Reading a nanobody interface, swap by swap

The starting design is a nanobody set against Clostridial hydrophobic W, a Streptomyces protein, of which this sequence may be a single domain.

Target: MAEAATEEVKVCYRAHVAGKGWMEWNCNGQFAGTVGENRAIEAMDIQVWGRGYFCADAHIRNVGWQAPYGDCVASGQVKRVGTVGQALPMEAVRITLSYGSLEGIGHVQDIGWIGPFRGDHITVGTTGQGKNLELVTLKVIG

Starting nanobody: QVQLQESGGGLVQPGGSLRLSCAASGTISSLAAMGWYRQAPGKERELVASISGRGLTHYAESVEGRFTISRDNVKNTLYLQMNSLKPEDTAMYYCRDIWTDSWGQGTQVTVSS

Predicted complex (target, then binder):
Amino acid sequence: MAEAATEEVKVCYRAHVAGKGWMEWNCNGQFAGTVGENRAIEAMDIQVWGRGYFCADAHIRNVGWQAPYGDCVASGQVKRVGTVGQALPMEAVRITLSYGSLEGIGHVQDIGWIGPFRGDHITVGTTGQGKNLELVTLKVIG
Amino acid sequence: QVQLQESGGGLVQPGGSLRLSCAASGTISSLAAMGWYRQAPGKERELVASISGRGLTHYAESVEGRFTISRDNVKNTLYLQMNSLKPEDTAMYYCRDIWTDSWGQGTQVTVSS
Repeated sequence: MAEAATEEVKVCYRAHVAGKGWMEWNCNGQFAGTVGENRAIEAMDIQVWGRGYFCADAHIRNVGWQAPYGDCVASGQVKRVGTVGQALPMEAVRITLSYGSLEGIGHVQDIGWIGPFRGDHITVGTTGQGKNLELVTLKVIG
Repeated sequence: QVQLQESGGGLVQPGGSLRLSCAASGTISSLAAMGWYRQAPGKERELVASISGRGLTHYAESVEGRFTISRDNVKNTLYLQMNSLKPEDTAMYYCRDIWTDSWGQGTQVTVSS
């Protein structure tokens, strides 16, 4: 008998980093971005599987939240946040799962490591401080 | 700020139907993801269904095929149509605006003969 298909649960992401462009894809707690190089993340691509639709948004230097109430995509689709080719740093990223729980950790200019942040809606980074988000990890924990 | 008010709960026999409503007021976007959650006595609050601003939906396995979430972005109202109700659906049902983490006060659904 054929077994029912089981959707894999994971989160993958990649960062567009100032002076480097798009770096490689990383998944499930792996590091996206840099530490100790004073290089902002400018954009991210994010994919989540196995937790229904998901939503994402970025807080951008001198712009604020790109989509304050978010834009959401189906499981497995790529959601891009931030900007490419405009030299605008991201300050924070926020992600919503339709169900389940994420854990995120960040590295922020002049602050260092922040987090972990946990829940079905998390924000990694800071706002209103003019401080670059330099590195993000994300993983599905529930 | 978003204010949420649920209504439509009540006592119903197994196999019956109810339609819950959640009126949203204040600053709300038609793009906001919203959801229905429930909590039975002694249990943790659990997701029932959620819907994005563009109509992407997700349902808990326990209600899929029986419940339908919908929204009217003109009226800023979230709905939950509950069909084929079972005693295990008995709970306080809450409306939530996910992005602002705003919750309503809840409406009780009791499924009993």

Numbering runs sequentially along each chain rather than by an antibody scheme. All structures and binding effects here are model predictions, and experiments might show otherwise.

The binder's CDR2 lies along target loops bearing Tyr53, Cys72, Val73, Ser98 and Tyr99, while CDR3 reaches strand residues Cys55, Thr96 and His121. Binder Arg54 and Arg96 form salt bridges with target Asp71 and Asp120, respectively. CDR1's Ser29 meets target Tyr69, and framework Leu47 meets target Tyr99.

Each trial swaps binder residues in the reference, the best design so far, and is judged against it.

Trial 1. Problem: Does S50G weaken binding? Solution: Yes, the predicted drop is large. In CDR2, Ser50 hydrogen-bonds to target Tyr53. Glycine removes the hydroxyl and makes the backbone more flexible, either of which could unsettle the site. The variant cannot be placed reliably, and the starting design stays the reference.

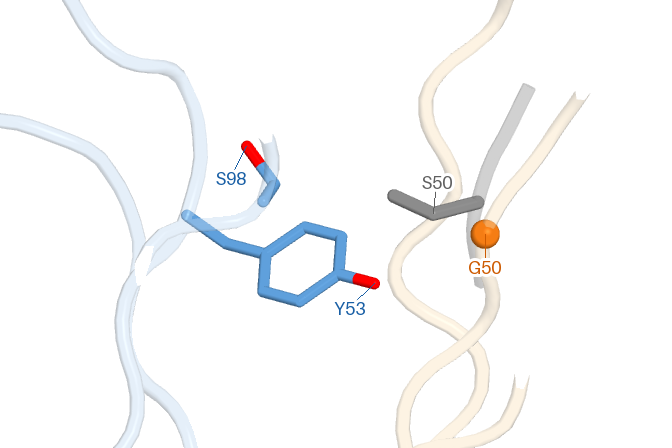
S50G beside target Tyr53 and Ser98, with the old side chain gray, the new one orange and target residues blue. Throughout, dashed lines are the polar contacts of just the one model drawn; the description keeps to bonds found in a majority of the models.

Trial 2. Problem: L31D with R96F: keep or toss, binding-wise? Solution: Toss; predicted binding worsens sharply. CDR1's Leu31 only grazes target Tyr69, whereas CDR3's Arg96 pairs with target Asp120. Phenylalanine cannot form that salt bridge, which makes it a suspect, but the swaps come together and no trustworthy pose emerges.

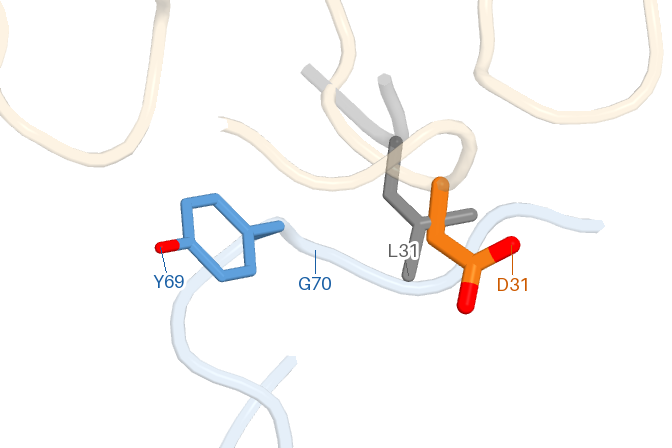
L31D near target Tyr69 and Gly70.

Trial 3. Problem: What is the effect of S52N with R54Y on binding? Solution: Negative, and strongly so in the prediction. These CDR2 swaps enlarge Ser52, which nestles against target Tyr53 and Cys72, and remove the charge that pairs Arg54 with target Asp71. Crowding is plausible, though the uncertain pose cannot confirm it. Neither swap is kept.

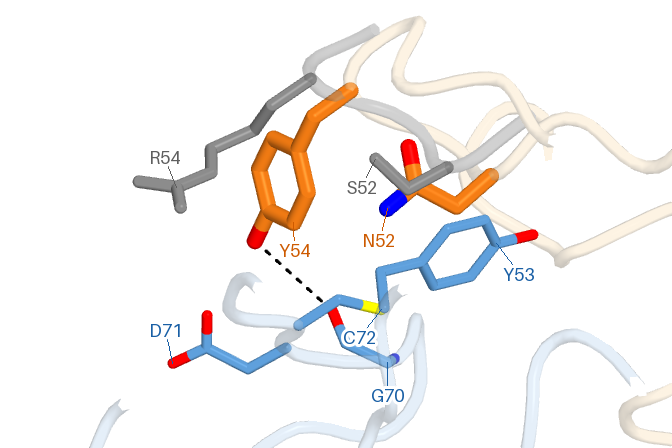
S52N and R54Y with target Tyr53, Gly70, Asp71 and Cys72.

Trial 4. Problem: Can I order H58I without worrying about losing binding? Solution: Yes, binding is expected to hold steady. CDR2's His58 touches target Tyr53, Ser98 and Tyr99. Isoleucine keeps the latter pair but loses Tyr53, and binder Leu47 leaves target Tyr99. A nonpolar side chain apparently serves about as well as the imidazole ring. With no gain, the reference stands.

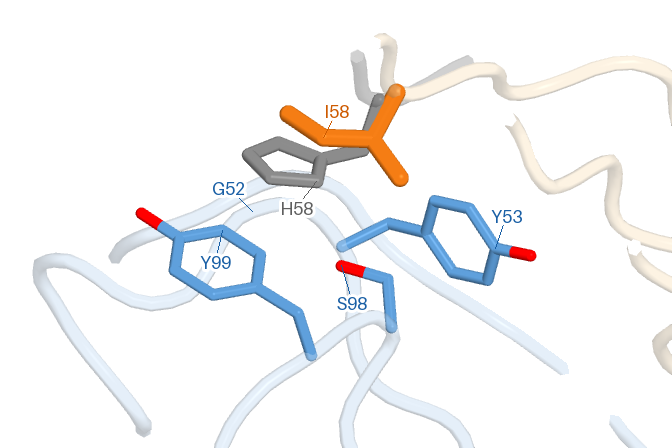
H58I among target Gly52, Tyr53, Ser98 and Tyr99.

Trial 5. Problem: Say what L56N with H58K does to the interaction. Solution: It is predicted to loosen it. CDR2's Leu56 covers target Tyr53, Cys72 and Val73, and His58 lies against the target's tyrosines. An amide and a charged amine may both suit this largely nonpolar surface poorly. The variant's placement is unreliable, and the pair is dropped.

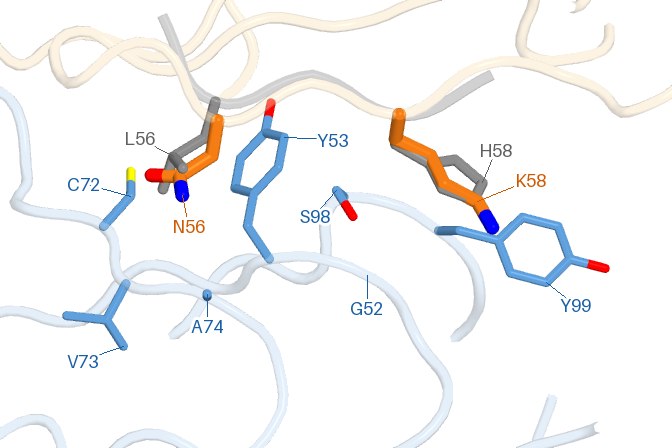
L56N and H58K with target Gly52, Tyr53, Cys72, Val73, Ala74, Ser98 and Tyr99.

Trial 6. Problem: Does R54N with I98V weaken binding? Solution: No, it strengthens predicted binding. Binder position 54 trades its salt bridge with target Asp71 for a hydrogen bond to the target's Cys72 backbone. In CDR3, Ile98 rests on target Thr96, while the smaller valine just brushes Thr96 and His121. That salt bridge looks dispensable, though neither swap can take sole credit. Both enter the reference.

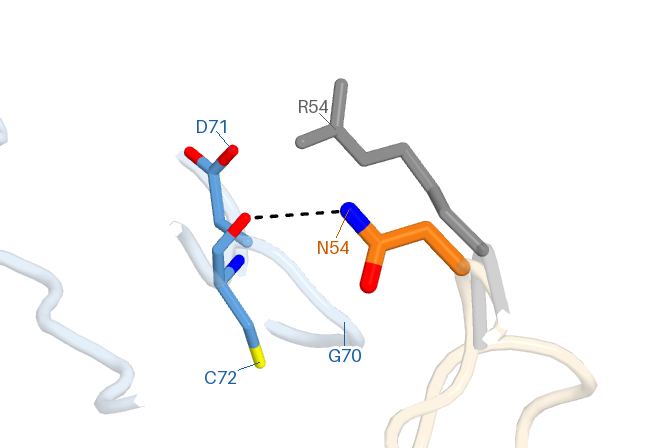
R54N beside target Gly70, Asp71 and Cys72.

Trial 7. Problem: N54L: keep or toss, binding-wise? Solution: Toss; computed binding falls steeply. Leucine resembles asparagine in size but cannot make its side-chain hydrogen bonds. It loses the target's Cys72 backbone and finds no lasting partner. Binder Ala33 gains target Tyr53, while binder His58 loses target Ser98. Position 54 seems to need a suitable polar group.

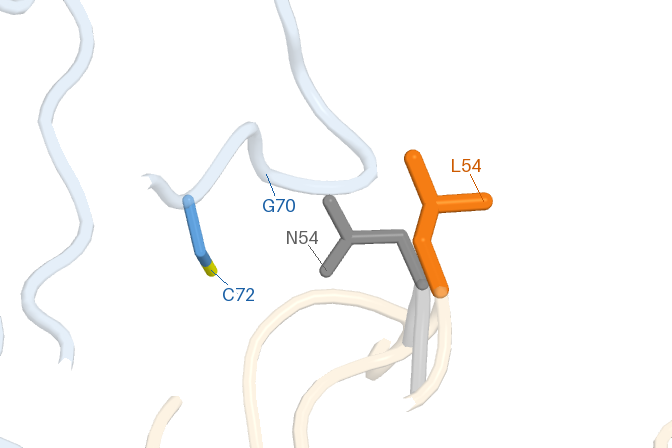
N54L near target Gly70 and Cys72.

Trial 8. Problem: What is the effect of W99S on binding? Solution: Positive, as modelled. In the reference, CDR3's Trp99 spans target Pro68, Arg94 and His121; serine retains only His121. The contacts do not explain the gain, although shedding a bulky ring might let the binder seat more comfortably. Ser99 is carried forward.

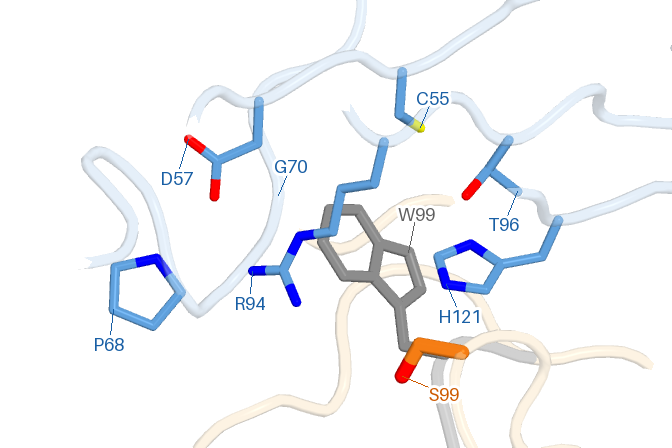
W99S with target Cys55, Asp57, Pro68, Gly70, Arg94, Thr96 and His121.

Trial 9. Problem: Can I order H58V with V98P without worrying about losing binding? Solution: Yes, binding is predicted to improve. Val58 keeps histidine's contacts with target Tyr53 and Tyr99, exchanging target Ser98 for Gly52. Pro98 settles against target Thr96 and Asp120, which valine only skims, and may stiffen CDR3. Binder Ser50 also draws against target Tyr53 and Ser98, hydrogen-bonding to the latter's backbone. This suggests a closer fit, credited to the pair, and both join the reference.

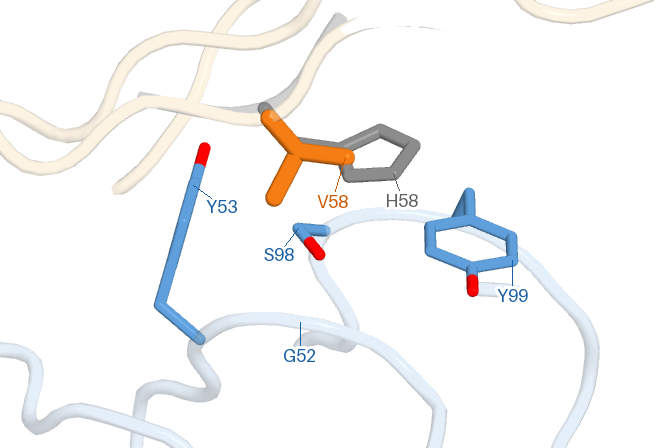
H58V among target Gly52, Tyr53, Ser98 and Tyr99.

Trial 10. Problem: Say what S30A with S50L does to the interaction. Solution: It greatly loosens the modelled interaction. CDR1's Ser30 has only glancing contact with target Pro68 and Tyr69, but Ser50 hydrogen-bonds to target Tyr53 and the Ser98 backbone. Leucine adds bulk and lacks the hydroxyl, making it the likelier culprit, though no dependable pose shows this. Both serines stay.

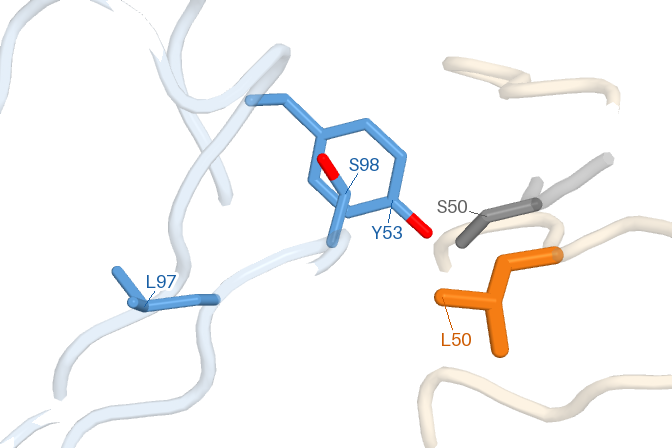
S50L beside target Tyr53, Leu97 and Ser98.

Trial 11. Problem: Does S29Y with V58K weaken binding? Solution: Yes, by a wide predicted margin. Neither serine nor tyrosine at binder position 29 holds a stable contact. Lys58 gives up valine's hold on target Gly52, Tyr53 and Tyr99, and binder Ser50 separates from target Ser98. As in trial 5, charge may be unwelcome at 58, but lysine is again not tested alone. The reference is unchanged.

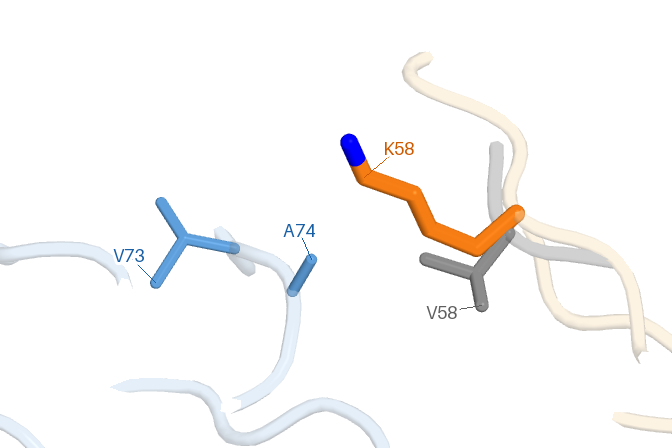
V58K near target Val73 and Ala74, with the old binder laid onto the new pose.

Trial 12. Problem: R96K: keep or toss, binding-wise? Solution: Toss; predicted binding worsens. Both side chains form a salt bridge with target Asp120, so the contacts alone do not explain the loss. Arginine's longer reach and flat guanidinium group may engage the carboxylate better than lysine's amine.

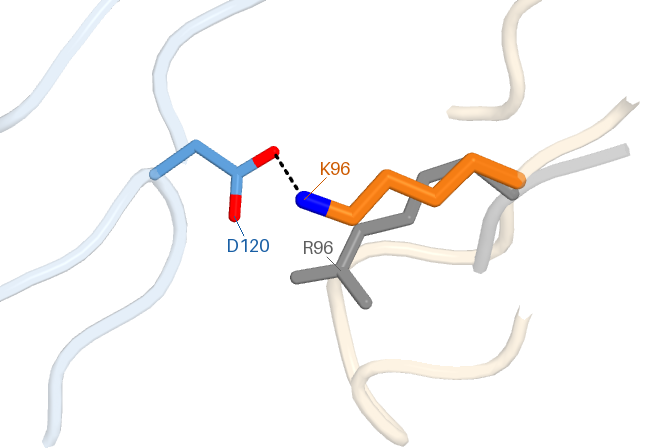
R96K beside target Asp120.

Trial 13. Problem: What is the effect of A33P with L56R on binding? Solution: Negative, with a large computed loss. CDR1's Ala33 and CDR2's Leu56 both lean on target Tyr53. Proline constrains the backbone, while arginine brings charge to the patch around target Cys72 and Val73. Either could be responsible, and the pose is too uncertain to tell. Both are discarded.

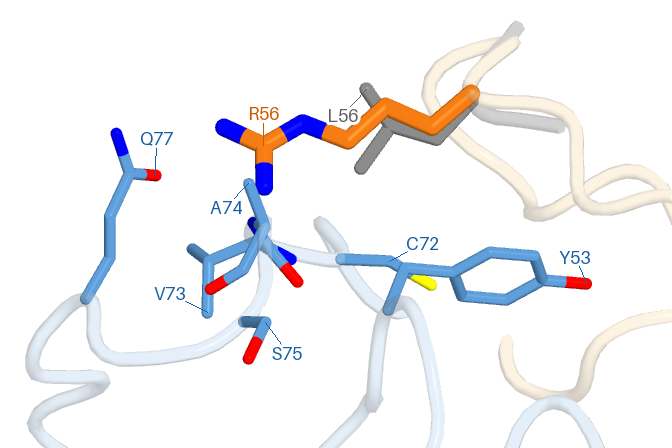
L56R laid onto the earlier design's pose, with target Tyr53, Cys72, Val73, Ala74, Ser75 and Gln77.

Trial 14. Problem: Can I order S29P with P98L without worrying about losing binding? Solution: No, predicted binding drops. Pro29 reaches target Tyr69, where serine now has no firm contact, and binder Ser99 gains a backbone hydrogen bond to target His121. However, Leu98 keeps target Thr96 but loses Asp120, and binder Ser50 loses its packing against target Tyr53 and its hold on Ser98. The central losses seem to outweigh the gains, so the reference stands.

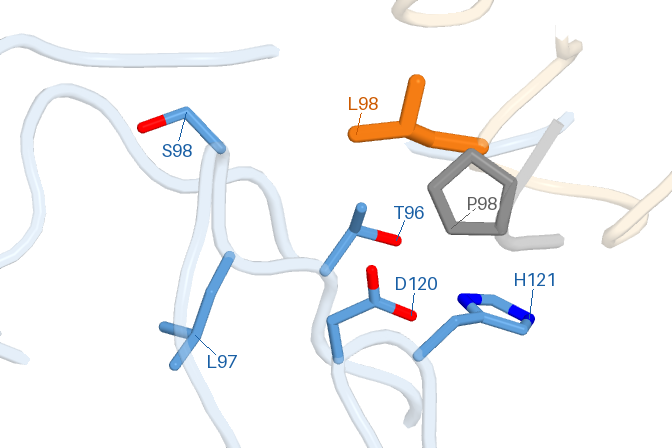
P98L with target Thr96, Leu97, Ser98, Asp120 and His121.

Trial 15. Problem: Say what S50R with S52D does to the interaction. Solution: It is expected to loosen it severely. Both binder serines fit against target Tyr53, with Ser52 bonding to it through the backbone and also touching target Cys72. Larger, charged replacements probably struggle in such close quarters. No convincing pose results, and neither is retained.

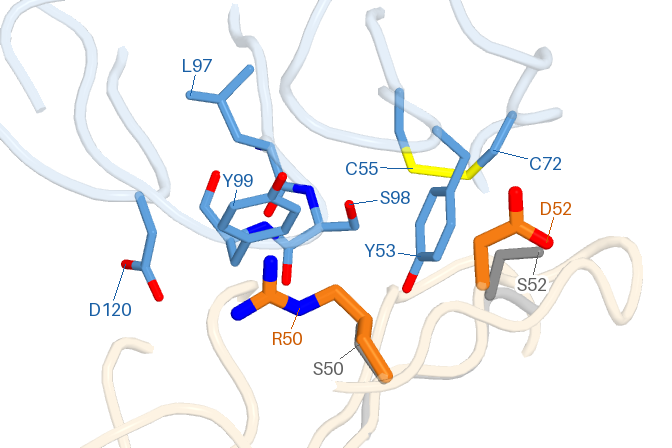
S50R and S52D laid onto the earlier design's pose, with target Tyr53, Cys55, Cys72, Leu97, Ser98, Tyr99 and Asp120.

Trial 16. Problem: Does A33P with R96E weaken binding? Solution: Yes, heavily, according to the prediction. Pro33 adds target Cys55 and Thr96 to alanine's contact with Tyr53. Glu96, however, replaces the salt bridge with a like charge near target Asp120, and binder Pro98 loses that aspartate too. Repulsion is the likely cause, though proline may contribute. The pair is set aside.

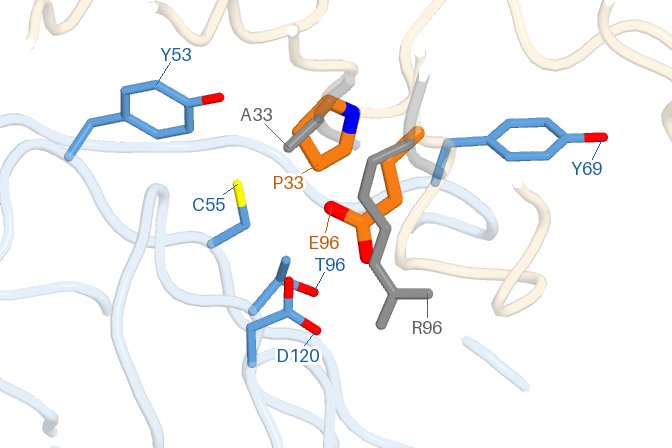
A33P and R96E with target Tyr53, Cys55, Tyr69, Thr96 and Asp120.

Trial 17. Problem: V58G: keep or toss, binding-wise? Solution: Toss; modelled binding is much weaker. Valine fills the space by target Gly52, Tyr53 and Tyr99, whereas glycine scarcely reaches Tyr53. Binder Ser50 also stops packing against target Ser98. Since histidine, isoleucine and valine are all tolerated, position 58 appears to need some bulk.

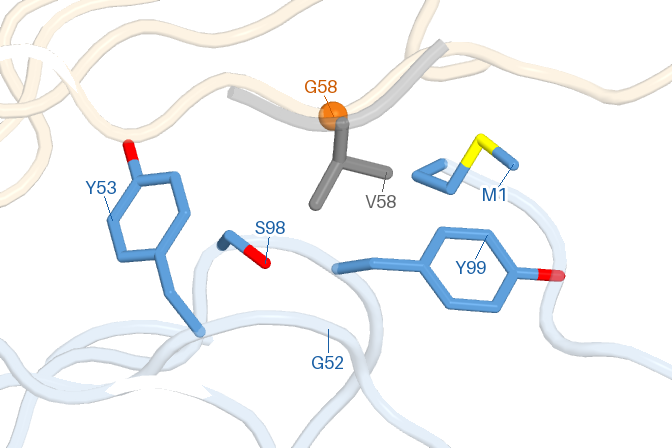
V58G with target Met1, Gly52, Tyr53, Ser98 and Tyr99.

The best design overall comes from trial 9 and carries R54N, H58V, I98P and W99S relative to the start. Its predicted binding is far better, and its interface is modelled with confidence.

Final nanobody: QVQLQESGGGLVQPGGSLRLSCAASGTISSLAAMGWYRQAPGKERELVASISGNGLTVYAESVEGRFTISRDNVKNTLYLQMNSLKPEDTAMYYCRDPSTDSWGQGTQVTVSS

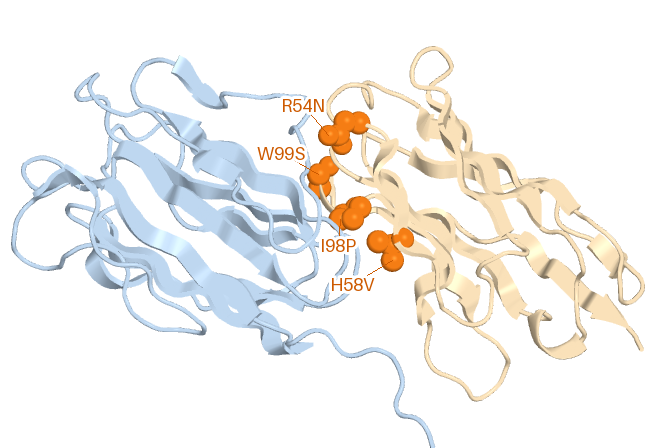
The final complex, with the target pale blue, the binder pale orange and side chains that differ from the start as orange spheres.

What does this target want? The predictions favor a close CDR2 fit around target Tyr53. That means small serines at binder positions 50 and 52, nonpolar Leu56, a medium-sized uncharged side chain such as valine at 58, and Asn54 bonding to the target's Cys72 backbone. In CDR3, they favor Arg96 opposite target Asp120, compact Pro98 against target Thr96, and small Ser99 by target His121.

Taken singly, glycine at binder position 50 or 58, leucine at 54 and lysine at 96 all lower predicted binding. Paired swaps also argue, less conclusively, against bulk at 50 and 52, charge at 56 and 58, and an acid facing target Asp120. Extra contact alone is a poor guide, since the predictions prefer serine at 99 to a tryptophan that touches more of the target.